The target is a DUF3343 domain-containing protein from Heliomicrobium.

Target sequence: MITFLSPQEAMAAEDRLKAETICCLVVPTPRELGEGCGLSIRIFPGDVERCRGVLGKGSIKARFYAWNGQTAHWREIFGEKPLHLLPGREKC

Starting minibinder sequence: SLSPEEIERRLAEGNPEYQKMPRNMRKAGISAEKIAKIFLDIKEYERLEKEDPEAAEEFLRNQ

All structures and binding effects described here come from computational models of the complex, not from measurements.

The first candidate carries Y45Q, in the binder's third helix, and the mutation is predicted to be neutral. Tyr45 lies against target Leu25 and Arg42 and hydrogen-bonds to the arginine. Glutamine keeps only the Leu25 contact, while binder Asp41 also comes to rest against that leucine. The aromatic ring appears dispensable here, and the parent sequence is kept.

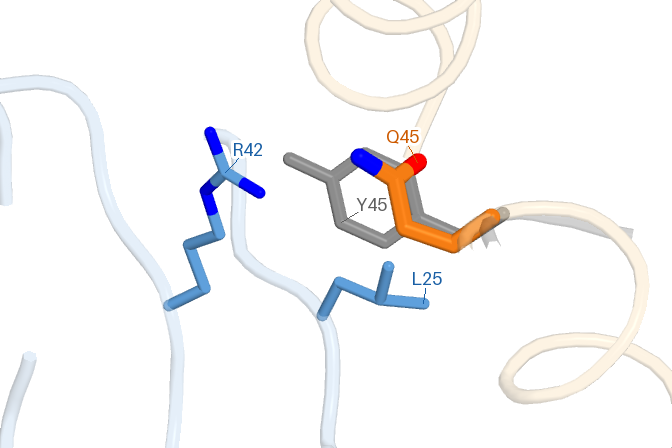
Y45Q beside target Leu25 and Arg42, with the old side chain in gray, the new one in orange and target residues in blue. Only one of the repeated predictions is pictured each time, with dashes for its possible hydrogen bonds; the description keeps to bonds found in a majority of the models.

With E49Y, further along the same helix, predicted affinity falls. Glu49 forms a salt bridge with target Arg42, whereas the uncharged tyrosine finds no lasting partner. Binder Gln63 also loses touch with target Leu25. A new hydrogen bond from binder Asn24 to the backbone of target Cys37 does not make up the difference, which suggests that Arg42 is better served by an acidic neighbor.

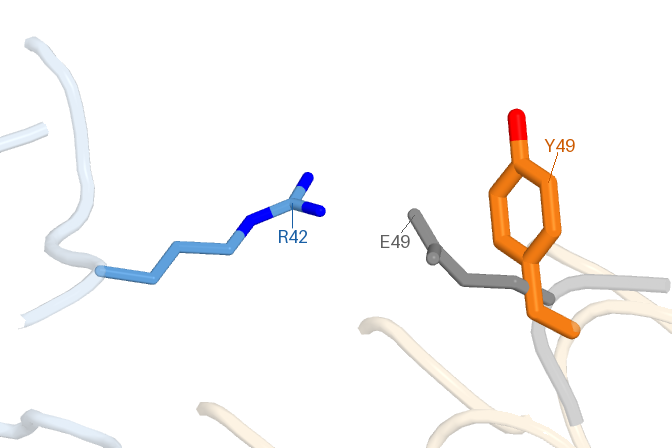
E49Y beside target Arg42.

F59M, in the fourth helix, leaves predicted affinity about the same. Phe59 rests against target Leu25, and methionine gives up that contact. Meanwhile, binder Asp41 meets Leu25 and binder Leu60 reaches target Ile43, which may offset the loss. Phenylalanine stays.

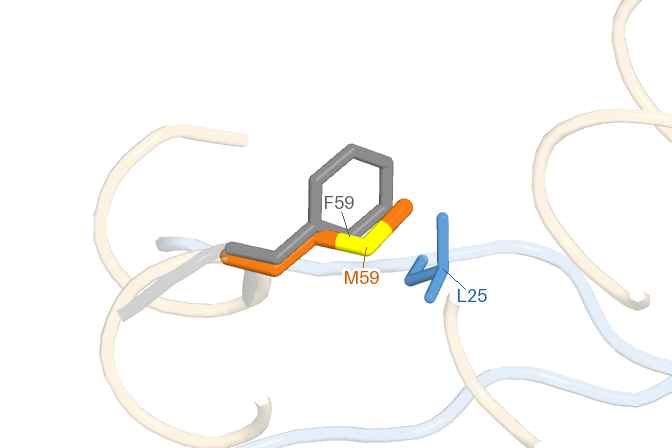
F59M beside target Leu25.

The next candidate, P22L in the second helix, is predicted to be beneficial. Neither proline nor leucine makes sustained contact with the target, but nearby binder Asn24 gains the hydrogen bond to the backbone of target Cys37. Proline lacks an amide hydrogen and restricts the backbone, so replacing it may let this helix settle more favorably. The candidate becomes the parent sequence.

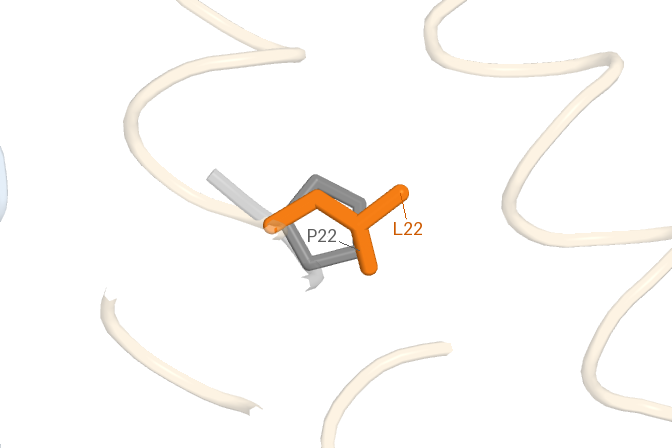
P22L, with no target residue close enough to be drawn.

Predicted affinity rises with I42A, in the third helix. Ile42 touches Val26, Val27 and Pro28 on a target strand, while alanine reaches only Val27. Elsewhere, binder Tyr45 gains contact with target Arg42, binder Glu49 forms a salt bridge with target Lys91, and binder Leu60 meets target Ile43. One reading is that the bulky, branched isoleucine keeps the binder from seating well, so a smaller side chain helps its neighbors engage. I42A joins P22L in the parent sequence.

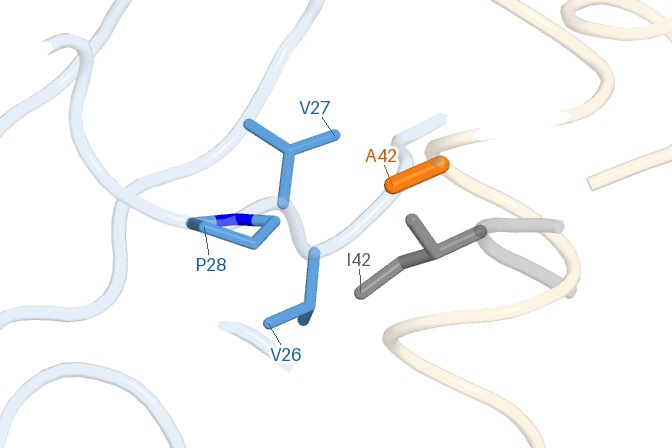
I42A beside target Val26, Val27 and Pro28.

I30P, in the loop between the second and third helices, is predicted to be neutral. Proline, being nonpolar and often at home in loops, preserves isoleucine's contact with target Met11. Binder Asn24 and Met25 gain contacts with target Pro7 and Met11, respectively, and binder Lys34 pairs with target Asp15, but binder Phe59 leaves target Leu25. The rearrangement brings no clear advantage and is not adopted.

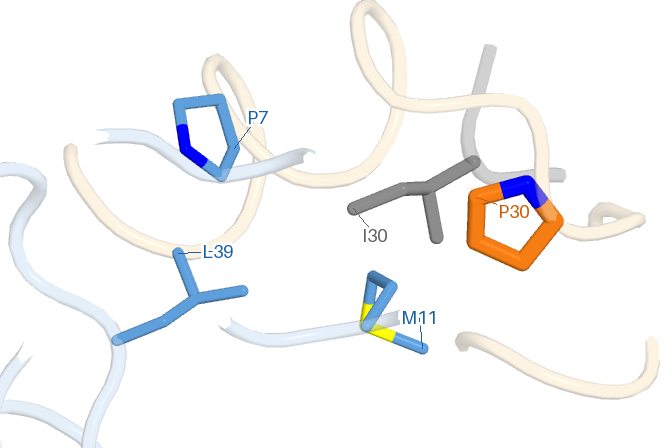
I30P beside target Pro7, Met11 and Leu39.

In the fourth helix, L60M is predicted to be deleterious. Leu60 sits against target Cys24, Ile43 and Phe44. Methionine keeps the latter two but trades Cys24 for Leu25 and Arg42. Although binder Arg61 gains contact with target Cys23, binder Glu49 loses its salt bridge to Arg42, and binder Phe59 and Gln63 both leave Leu25. The longer side chain may intrude on partners that its neighbors were using.

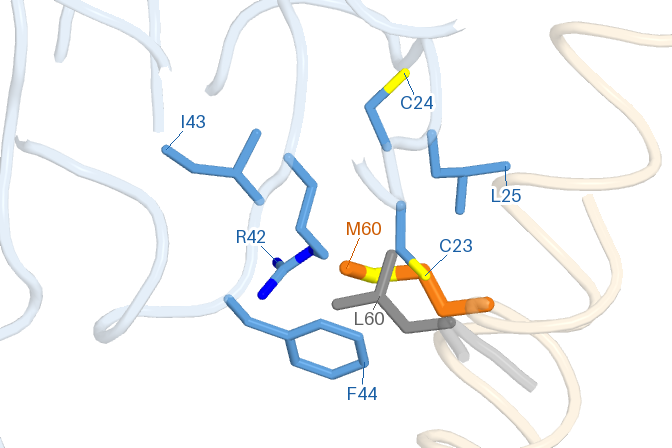
L60M beside target Cys24, Leu25, Arg42, Ile43 and Phe44.

Predicted affinity holds steady with Q63L, at the binder's C-terminus. Gln63 touches target Leu25 and has a backbone hydrogen bond with target Lys18; leucine retains only the Leu25 contact. Binder Leu60 exchanges target Ile43 for Cys23, and binder Phe59 loses Leu25. The terminal hydrogen bond seems to matter little, and the parent sequence is unchanged.

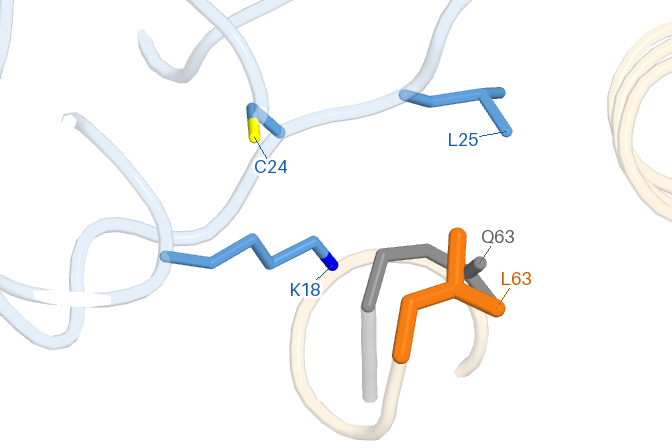
Q63L beside target Lys18, Cys24 and Leu25.

M21I, in the second helix, is also predicted to be neutral. Met21 lies against target Pro28 and Cys37, whereas the shorter, branched isoleucine meets Gly38 instead. Either hydrophobic side chain apparently finds a place along this target loop, and methionine is retained.

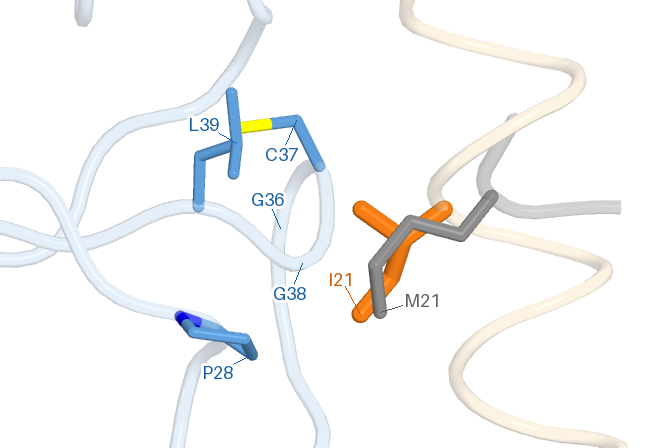
M21I beside target Pro28, Cys37 and Gly38.

The charge reversal E17K, in the same helix, makes little difference to predicted affinity. In this parent sequence, Glu17 only grazes target Arg31 and Gly36, so there is little to lose. Lysine puts a positive charge near Arg31, which would normally be unfavorable, while binder Met21 gains contact with target Gly38. The flexibility of lysine and arginine may soften the repulsion. The mutation is set aside.

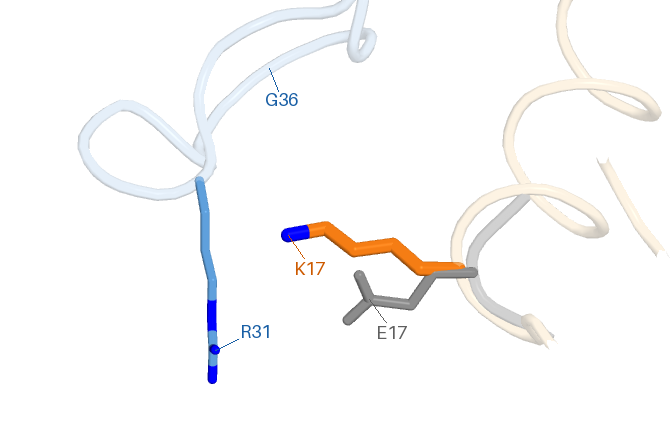
E17K beside target Arg31 and Gly36.

A28K, near the end of the second helix, lowers predicted affinity. Alanine and lysine both touch Gln8 on a target helix, but with lysine present, binder Ile30 loses its contact with target Met11 and binder Lys34 takes one up. A long, charged side chain may fit poorly this close to the target helix and disturb the hydrophobic packing next door.

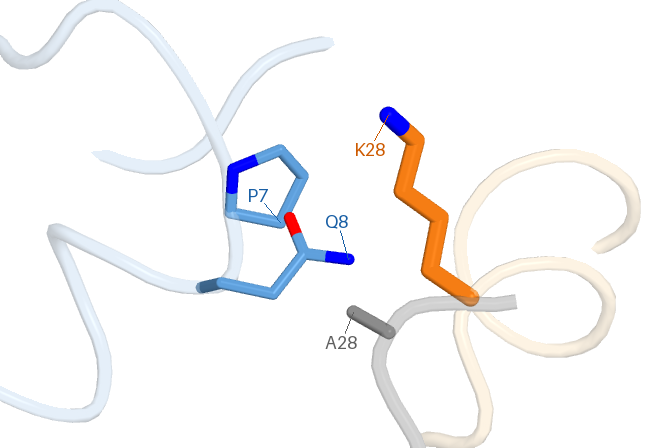
A28K beside target Pro7 and Gln8.

Back in the fourth helix, L60E is predicted to be neutral. Glutamate gives up leucine's contacts with target Cys24 and Ile43, keeps Phe44, and lies against Arg42, forming a salt bridge. Binder Glu49 loses its bridges to target Arg42 and Lys91, binder Phe59 leaves target Leu25, and binder Lys20 gains a hydrogen bond to the backbone of target Gly34. The new charge pair plausibly compensates for what is lost. Leucine remains in the parent sequence.

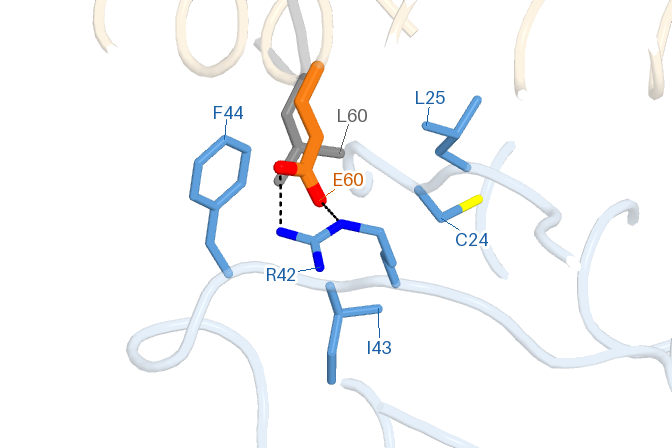
L60E beside target Cys24, Arg42, Ile43 and Phe44.

With L60Q, predicted affinity falls. Of leucine's partners, glutamine keeps only target Phe44. Binder Glu49 again loses its bridges to target Arg42 and Lys91, although binder Lys34 gains contact with target Met11. Methionine, glutamate and glutamine at position 60 all disrupt the pairing of Glu49 with Arg42, but only glutamate supplies a replacement charge, which may be why it alone is tolerated.

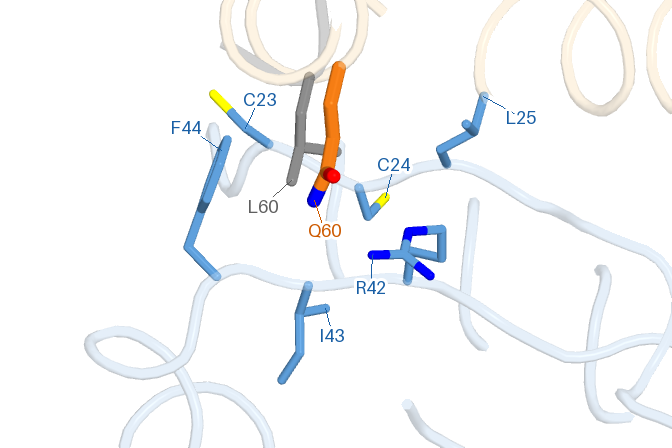
L60Q beside target Cys24, Arg42, Ile43 and Phe44.

E8A, in the first helix, is predicted to be beneficial. Neither side chain has a persistent contact with the target, though binder Lys20 gains the hydrogen bond to the backbone of target Gly34. Alanine favors helices and the mutation removes a negative charge, so the effect may be indirect; the contacts alone do not explain it. The parent sequence now carries E8A/P22L/I42A.

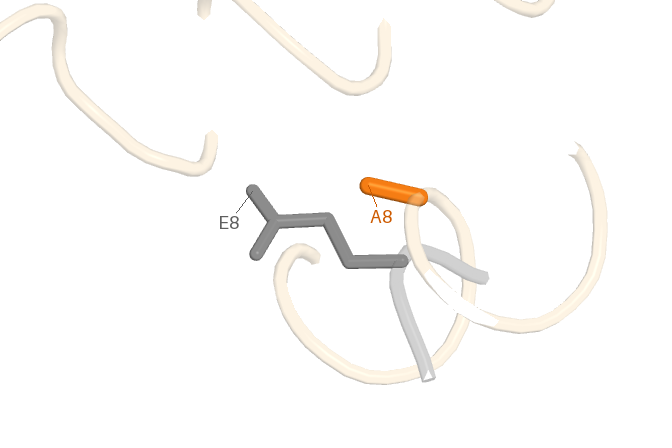
E8A, with no target residue close enough to be drawn.

F59Y, in the fourth helix, brings no clear change in predicted affinity. Phenylalanine leans on target Leu25, while tyrosine, with its added hydroxyl, only brushes it. Together with the methionine result, this suggests that the contact contributes little. The candidate is not carried forward.

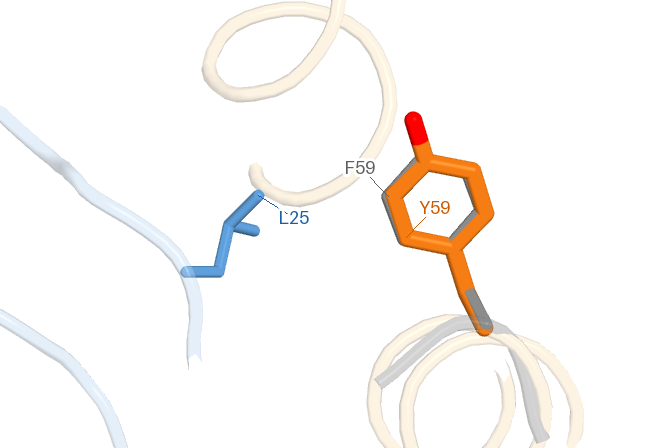
F59Y beside target Leu25.

Tested on the updated parent sequence, E17K is once more predicted to be neutral. Here Glu17 lies along target Arg31 and hydrogen-bonds to its backbone. Lysine loses that bond but still rests against Arg31 and also reaches target Pro28, perhaps through the nonpolar part of its chain. Charge does not seem decisive at this position, and glutamate stays.

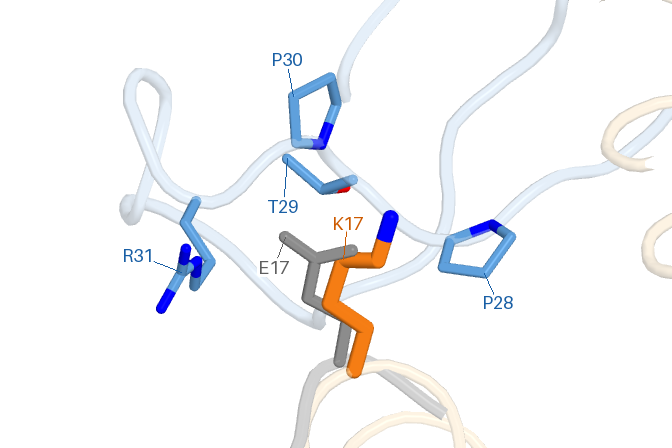
E17K beside target Pro28, Thr29, Pro30 and Arg31.

K20E, in the second helix, leaves predicted affinity essentially level. Lys20 hydrogen-bonds to the backbone of target Gly34 and Gly36 and touches Gly38, while glutamate only skims Gly36. Lysine is well suited to donating hydrogen bonds to exposed carbonyls, yet losing them costs little here, which argues against the Gly34 bond being the source of the gain from E8A. The parent sequence is kept.

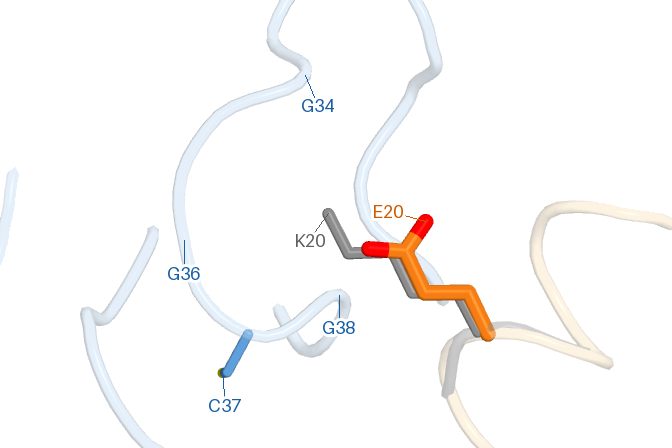
K20E beside target Gly34, Gly36, Cys37 and Gly38.

The best design overall is E8A/P22L/I42A. Its predicted binding is far better than that of the starting design, and its interface is modelled with confidence.

Final sequence: SLSPEEIARRLAEGNPEYQKMLRNMRKAGISAEKIAKIFLDAKEYERLEKEDPEAAEEFLRNQ

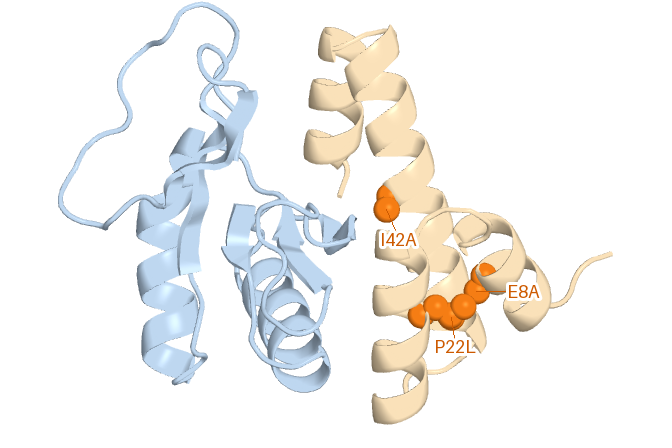
The final complex, with the target in pale blue, the binder in pale orange and the side chains changed by E8A/P22L/I42A as orange spheres.

The predictions favor a binder that covers the target's nonpolar surface with side chains of well-matched size. Binder Tyr18, Met21, Met25, Ile38 and Ala42 cover target Val26, Val27, Pro28 and Leu39, with alanine preferred over isoleucine at position 42. Against the target helix, binder Ala28 meets Pro7, Ile30 and Ile38 meet Met11, and Lys34 pairs with Glu14. Several of these residues, including Tyr18, Met25, Lys34 and Ile38, are never mutated, so their roles rest on the modelled contacts alone.

Target Arg42 appears to want an acidic partner, supplied by binder Glu49, which also pairs with target Lys91. Beside it, leucine at binder position 60 suits target Cys24, Ile43 and Phe44, with glutamate a comparable alternative. Binder positions 17, 20, 21, 30, 45, 59 and 63 tolerate the substitutions tried, even where a hydrogen bond disappears. Away from direct contact, the models prefer the helix-friendly Ala8 and Leu22 in the binder. They disfavor a long, charged lysine at position 28, tyrosine in place of the acid at 49, and methionine or glutamine at 60.